The target is the C-terminal domain-containing protein of transcriptional coactivator p15 (PC4), from Pteriomorphia.

Target sequence: MENARCNIELNNNRFVQAKEWKDQIRIDVREWELKDGKLIPTRKGISLSLNRWKLLTNSFDKLDQALAEQKDHSSHLGENVYSSVQARANCVNIRQYWLPPNETEVVPTRKGITLRPGEYAKLKDVV

Starting nanobody, numbered sequentially along the chain: QVQLVESGGGLVQPRGSLRLSCAASGFTVSYRDMSWYRQAPGKEREMVSTIIAYEDTTNYSDSVKGRFTISRDNAKNTVYLHMNSLKPEDTAVYYCNAFGLRNNPWGQGTQVTVSS

The two are predicted to dock like this:
Amino acid sequence: MENARCNIELNNNRFVQAKEWKDQIRIDVREWELKDGKLIPTRKGISLSLNRWKLLTNSFDKLDQALAEQKDHSSHLGENVYSSVQARANCVNIRQYWLPPNETEVVPTRKGITLRPGEYAKLKDVV
Amino acid sequence: QVQLVESGGGLVQPRGSLRLSCAASGFTVSYRDMSWYRQAPGKEREMVSTIIAYEDTTNYSDSVKGRFTISRDNAKNTVYLHMNSLKPEDTAVYYCNAFGLRNNPWGQGTQVTVSS
């Protein structure tokens, strides 16, 4: 049986990896750092269930439109995870959010990654 | 309550440098995308630079790219704009602002004047 792991570089030591976890496929999108000749994962990333990955790929047309029009956009991927375009930074963000005490709007958490347009284009090619 | 206080502006000669500060209270700057804007007389407010929540990802307008650097100091809950190689065209009132805050009024800003 072949290794189910897939490893695709998005640029700047950022990778999309398909990993098996407890008989389920997880898609990890993450920044790695080169340390002493070895790539080590960083905390800048997010692990998606296959269902959330499918929802992300379903949002690509809207994300593309938002980038082209330089307009903000957000798509909910379930469990407070969102894909979004932040026009002010010309980027695509895949990130978990939470609602802090005394806040009326969700805010981002550290669990996520922000992709520049070139990195996002490579992410779409993985499909 | 949310408050953003800009400071560090002043009169500077062309090719000079300034560091602007944006001290925040009522929220944590690292939780929000933070931006610098500027407004020259008779012009609309325009985005200058943005730093993304939790990340080192930044963006700059074409007019300032390579000359300005946005940064933040989470311990001081403060965002900076390091401005180098200043030009008369950079003369404006500079404001900082956070994305997604419900009551996010613009403050007084800080005046930057670049003269020959």

All structures and binding effects here are predictions drawn from modelled interfaces, not measurements.

## Design 1: T58L

The binder's Thr58, in CDR2, only grazes target Arg116. Does T58L hold the target more tightly than the starting design? Seemingly not; the predicted grip stays similar, and the start remains the current lead. Leu58 finds no lasting partner, which suggests a peripheral position. Binder Glu55 also loses its salt bridge to target Arg14, at no evident cost.

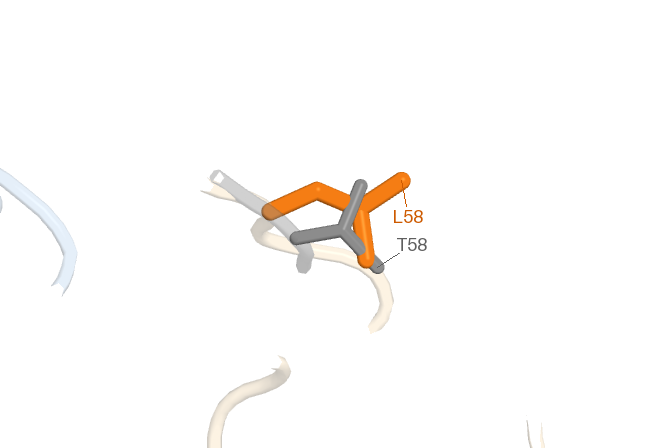
T58L, with no target residue near enough to draw; close-ups show old side chains in gray, new ones in orange and target residues in blue. Here and below, any dashes link polar atoms that lie close in one sampled model; the description keeps to bonds found in a majority of the models.

## Design 2: R32W+Y54T+F99I

Binder Arg32 (CDR1) brushes target Val107, Tyr54 (CDR2) lies along the target's Pro108–Arg110 loop, and Phe99 (CDR3) rests on target Arg88. What does R32W+Y54T+F99I do to predicted binding? It leaves it about unchanged, so the current lead stands. The nanobody docks differently, with Trp32 against target Val107 and Pro108, Thr54 at Arg110, and Ile99 against Gln86 and Ala89. Gains and losses may cancel.

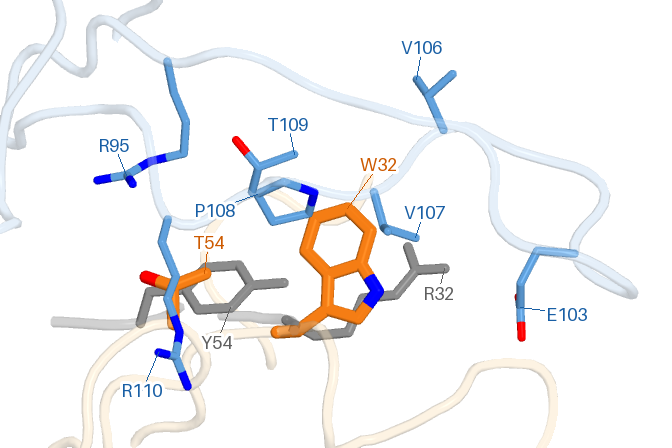
Y54T and R32W with target Arg95, Glu103 and Val106–Arg110.

## Design 3: E55D+N59K

In CDR2, binder Glu55 forms salt bridges with target Arg14 and Arg95 and hydrogen-bonds to Thr114. Binder Asn59 hydrogen-bonds to the backbone of target Arg88 and touches Ala89. Is E55D+N59K harmful or helpful? Very harmful, by prediction, and no reliable docking emerges. Aspartate has less reach, and lysine brings positive charge near Arg88; either could contribute.

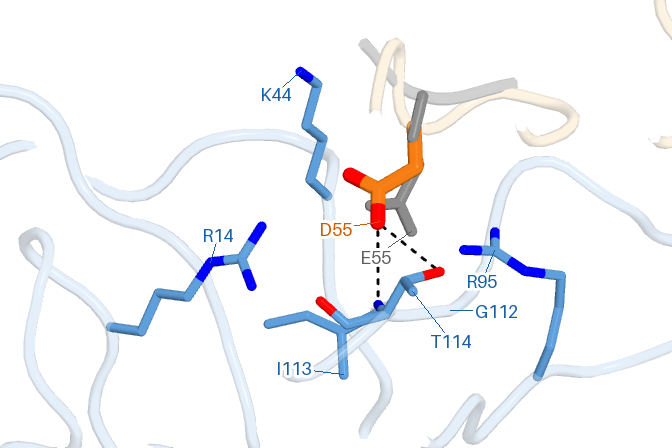
E55D with target Arg14, Lys44, Arg95 and Gly112–Thr114.

## Design 4: N59R

Here only binder Asn59, the backbone partner of target Arg88, changes. Is N59R a poorer binder than the current lead? Yes, it is predicted to be poorer, and its placement is uncertain. A compact, neutral amide probably fits this loop better than a long, positively charged side chain.

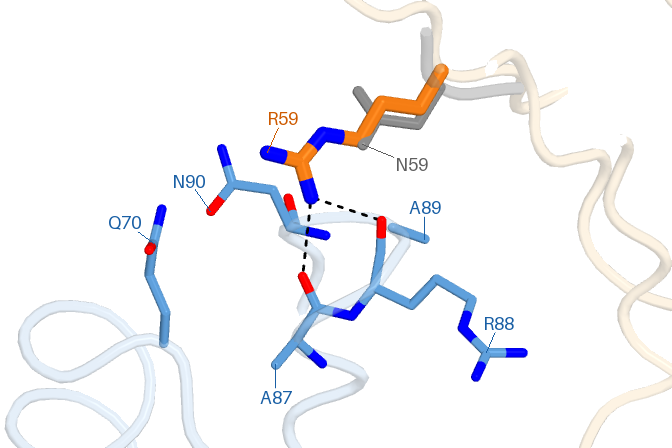
N59R with target Gln70 and Ala87–Asn90.

## Design 5: I52M+D56S+T58D

In CDR2, binder Ile52 nestles against target Ala89 and Cys91, Asp56 pairs with target Lys44, and Thr58 skims target Arg116. Does I52M+D56S+T58D hold on more tightly? Seemingly not; the predicted grip loosens greatly, leaving no trustworthy arrangement. Losing Asp56's charge or Ile52's branched shape could be responsible.

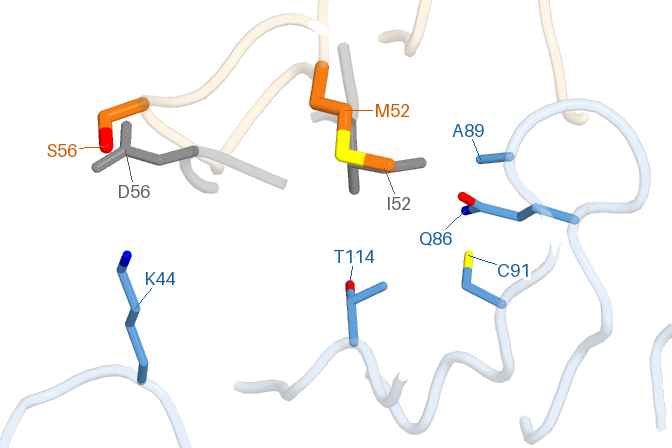
I52M and D56S with target Lys44, Gln86, Ala89, Cys91 and Thr114.

## Design 6: Y31R+I52Y

Binder Tyr31 (CDR1) lightly touches target Pro108, while Ile52 covers target Ala89 and Cys91. How does predicted binding respond to Y31R+I52Y? It is severely impaired, with no settled docking. Tyrosine may be too large for position 52, and Arg31 adds positive charge facing an arginine-rich surface.

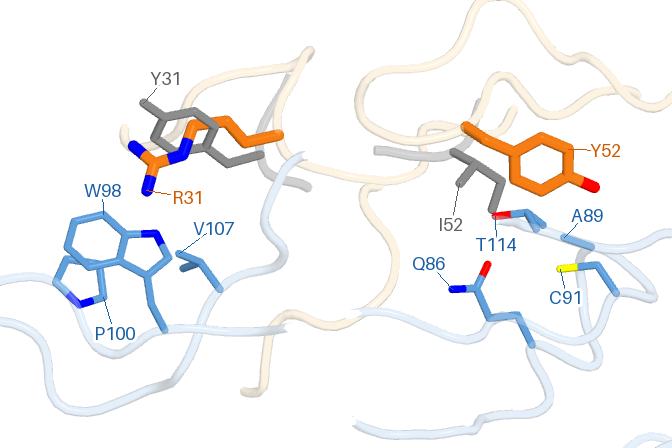
I52Y and Y31R with target Gln86, Ala89, Cys91, Trp98, Pro100, Val107 and Thr114.

## Design 7: T50W+G100R

Binder Thr50 (CDR2) sits against target Arg88, and Gly100 (CDR3) just reaches target Glu105. Does T50W+G100R harm or help the complex? It is predicted to do great harm, and the nanobody cannot be placed reliably. Both substitutions put bulk where a small residue was, so crowding is plausible.

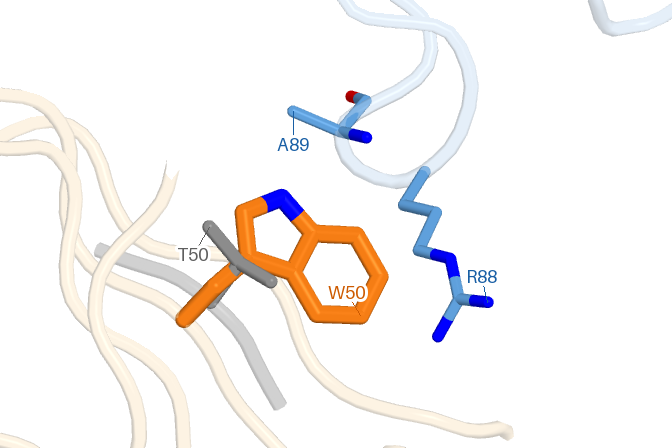
T50W with target Arg88 and Ala89.

## Design 8: D33E+I52H+F99Q

Binder Asp33 (CDR1) forms a salt bridge with target Arg88 and a hydrogen bond with Gln86. Binder Phe99 also touches Arg88, and Ile52 meets target Ala89 and Cys91. Is D33E+I52H+F99Q poorer than the current lead? Yes, far poorer in the prediction, with no dependable structure. Asp33's charge is kept, but moving it while making two nonpolar contacts polar may spoil the fit.

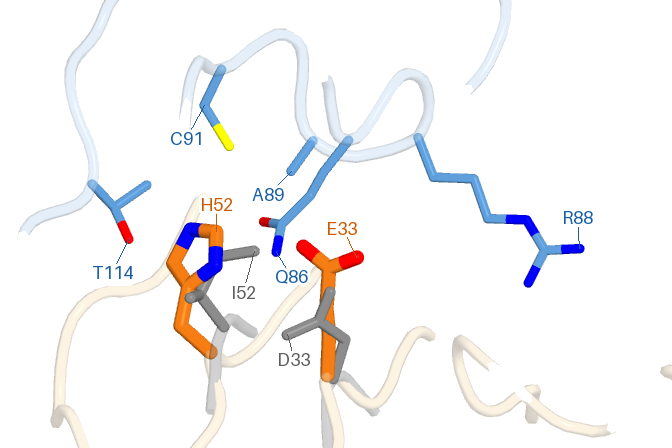
I52H and D33E with target Gln86, Arg88, Ala89, Cys91 and Thr114.

## Design 9: D33W+I52L

Binder Asp33 offsets the charge of target Arg88, and Ile52 lies on the small nonpolar patch beside it. Does D33W+I52L grip more firmly? Seemingly not; the modelled hold weakens sharply and the docking is unresolved. Trading a salt bridge for a bulky ring seems the likelier cause, though leucine's different branching may matter too.

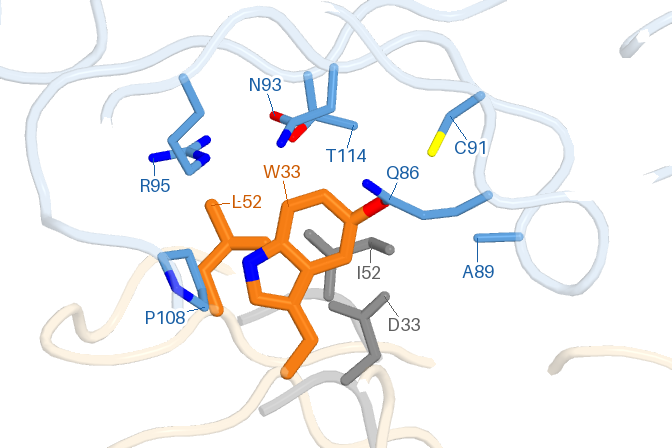
D33W and I52L with target Gln86, Ala89, Cys91, Asn93, Arg95, Pro108 and Thr114.

## Design 10: R32M+N59Y+F99Y

Binder Arg32 has slight contact with target Val107, while Asn59 and Phe99 both meet target Arg88. What is the expected effect of R32M+N59Y+F99Y? Binding is heavily impaired, and no convincing complex forms. Since replacing Asn59 alone is unfavorable in design 4, N59Y is a reasonable suspect.

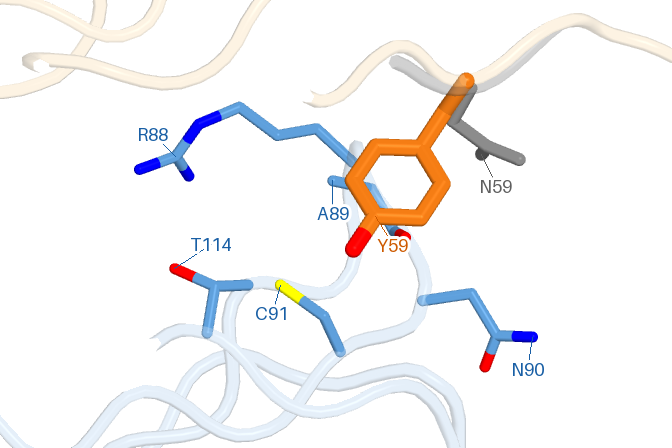
N59Y, laid onto the earlier design's pose, with target Arg88–Cys91 and Thr114.

## Design 11: S35N+A53I

Binder Ser35 (CDR1) is at the edge of target Arg88, and Ala53 (CDR2) at the edge of target Pro108. Is S35N+A53I harmful or helpful? Harmful, the prediction says, and the docking becomes uncertain. Such faint contacts explain little, although larger side chains might disturb the binder's own loops.

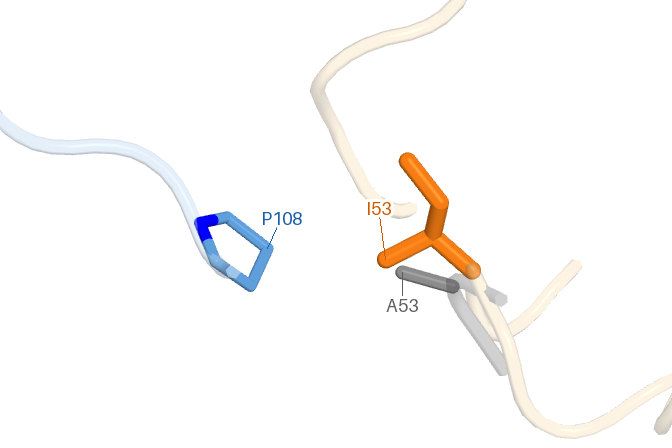
A53I with target Pro108.

## Design 12: S35L+I52A+R102K

Binder Ser35 grazes target Arg88, Ile52 covers target Ala89 and Cys91, and Arg102 (CDR3) hydrogen-bonds to target Thr104. Is S35L+I52A+R102K a poorer binder than the current lead? Yes, it is predicted to be much poorer, with no clear placement. Alanine could leave a gap at position 52, but the other substitutions may share the blame.

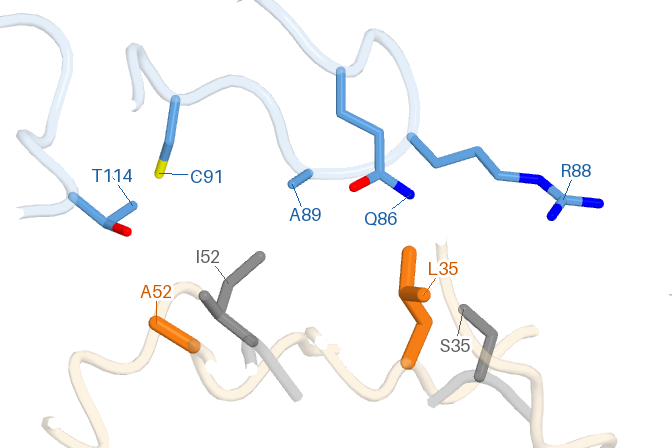
I52A and S35L with target Gln86, Arg88, Ala89, Cys91 and Thr114.

## Design 13: T57I

Binder Thr57 (CDR2) leans on Thr114, in a target strand. Does T57I hold the target more tightly? Seemingly yes; predicted binding improves, and this becomes the current lead. Ile57 keeps the Thr114 contact and also reaches target Arg116. Isoleucine retains threonine's branching but is longer and nonpolar, so it probably covers more of the strand, including the hydrocarbon part of the arginine.

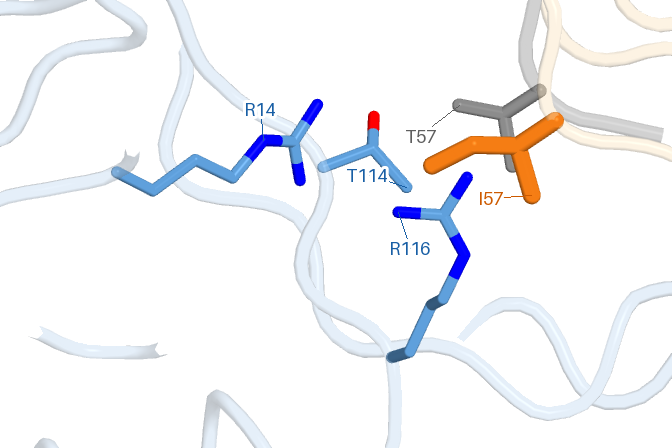
T57I with target Arg14, Thr114 and Arg116.

## Design 14: R32M+E55Y+L101N

In the current lead, binder Arg32 brushes target Val107, Glu55 pairs with target Arg14 and Arg95, and Leu101 (CDR3) has no lasting contact. What does R32M+E55Y+L101N do to predicted binding? It impairs it greatly, leaving no reliable docking. Tyrosine may be a poor fit among Glu55's neighbors, but its effect is not isolated.

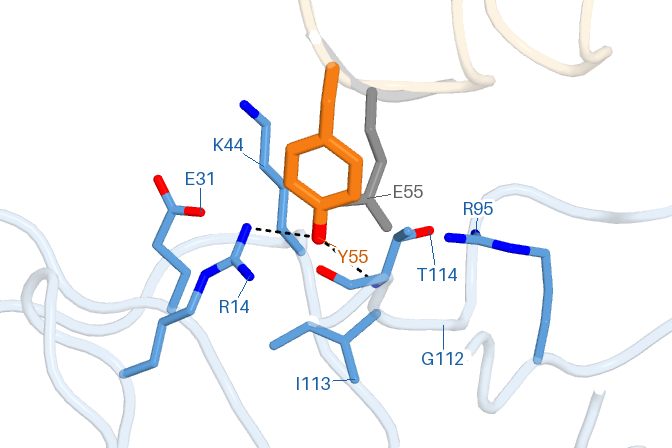
E55Y with target Arg14, Glu31, Lys44, Arg95 and Gly112–Thr114.

## Design 15: Y54W+F99Y

Binder Tyr54 lies along target Pro108–Arg110, hydrogen-bonding to the Pro108 backbone, and Phe99 rests on target Arg88. Is Y54W+F99Y harmful or helpful? Helpful, by prediction, and it becomes the current lead, with T57I retained. Trp54 keeps the loop contacts and adds a hydrogen bond to the Thr109 backbone. Tyr99 stays on Arg88 and hydrogen-bonds to target Asp72, while binder Ile52 now touches target Gln86. Either new ring could supply the gain.

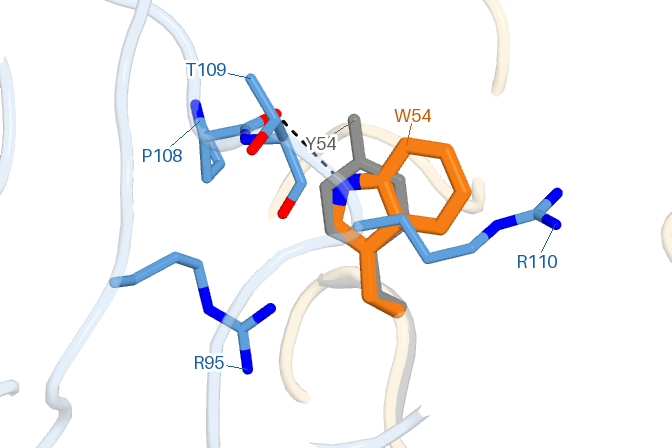
Y54W with target Arg95 and Pro108–Arg110.

## Design 16: T50K+G100T

Binder Thr50 now touches target Arg88 and hydrogen-bonds to its backbone, while Gly100 skims target Glu105. Is T50K+G100T poorer than the current lead? Yes, far poorer in the prediction. The nanobody shifts: Lys50 meets target Gln86 and Ala89, Thr100 meets Glu105 and Val106, and binder Arg32 pairs with Glu105. However, binder Asp33 loses its salt bridge with Arg88. Lysine's charge may displace that arginine, at a cost the new contacts do not repay.

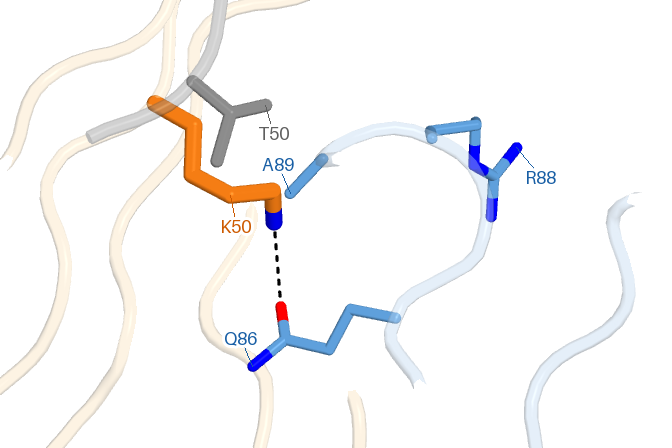
T50K with target Gln86, Arg88 and Ala89.

## Design 17: S30G+Y99W+N104L

Binder Tyr99 rests on target Arg88 and hydrogen-bonds to target Asp72; Ser30 (CDR1) and Asn104 (CDR3) have no persistent partners. Does S30G+Y99W+N104L hold on more tightly? Seemingly yes; the predicted grip strengthens, and all three substitutions join the current lead. Trp99 remains on Arg88 without the Asp72 bond, and Gly30 and Leu104 make no steady contact. A broader ring may cover the arginine better, though indirect effects of the other two are possible.

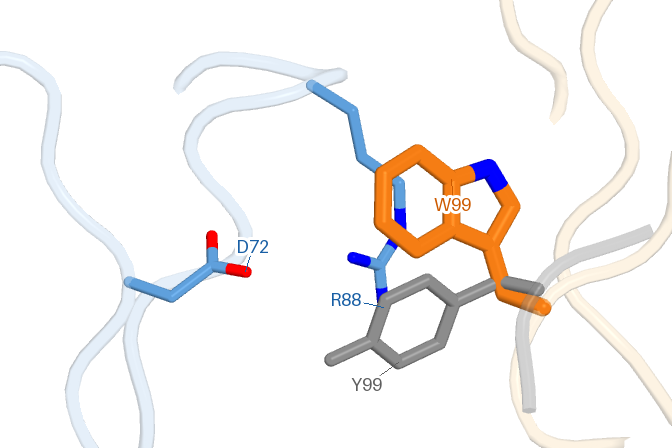
Y99W with target Asp72 and Arg88.

## Design 18: W54L+E55S

Binder Trp54 hydrogen-bonds to the backbone of the target's Pro108–Arg110 loop, and Glu55 has salt bridges to target Arg14 and Arg95. How does predicted binding respond to W54L+E55S? It improves, giving a new current lead. Leu54 loses the hydrogen bonds but stays against the loop and reaches Arg95, while Ser55 merely grazes target Thr114. Binder Tyr31 gains contact with target Val107, and Ile57 with Cys91, although binder Met47 leaves Arg88 and Ile52 leaves Gln86. Smaller side chains may let CDR2 seat more closely; Glu55's salt bridges appear dispensable in this setting.

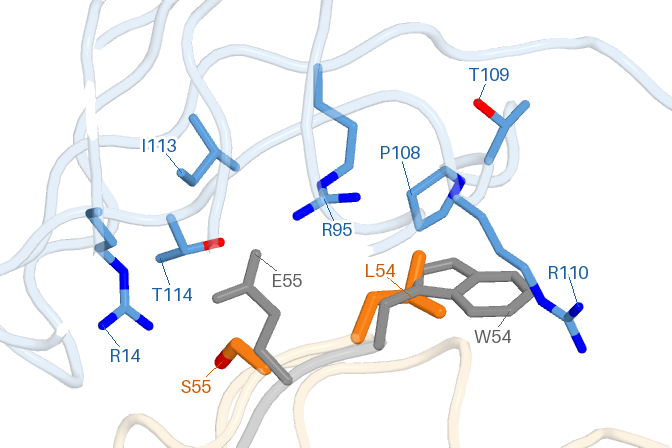
W54L and E55S with target Arg14, Arg95, Pro108–Arg110, Ile113 and Thr114.

## What the target wants

Design 18 is the best overall. It carries S30G+Y54L+E55S+T57I+F99W+N104L, has a confidently modelled interface, and is predicted to bind far better than the start.

Final sequence: QVQLVESGGGLVQPRGSLRLSCAASGFTVGYRDMSWYRQAPGKEREMVSTIIALSDITNYSDSVKGRFTISRDNAKNTVYLHMNSLKPEDTAVYYCNAWGLRNLPWGQGTQVTVSS

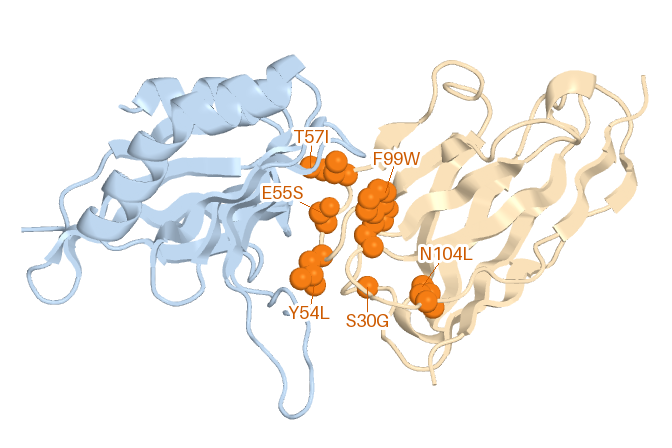
The whole final complex, with the target in pale blue, the binder in pale orange and side chains that differ from the start as orange spheres.

The predictions favor a binder built around target Arg88. Binder Asp33 supplies the opposite charge, small Thr50 sits alongside, Asn59 hydrogen-bonds to the backbone, and an aromatic ring at 99, here tryptophan, lies against it.

Nearby, they favor branched nonpolar side chains: Ile52 on target Ala89 and Cys91, Ile57 across Cys91, Thr114 and Arg116, and Leu54 against Arg95 and Pro108–Arg110, paired with a small serine at 55. Of the gains, only T57I is shown on its own. At the rim, binder Tyr31 meets target Val107 and Arg110, Asp56 now pairs with target Arg116, and Leu101 and Arg102 engage target Glu105.

The predictions argue against long or positively charged residues at binder positions 50 and 59, and against disturbing Asp33 or Ile52. Every design that alters one of these four fares worse, though only N59R is tested alone. Beyond the salt bridge to Arg88, close nonpolar fit appears to count for more than extra polar bonds.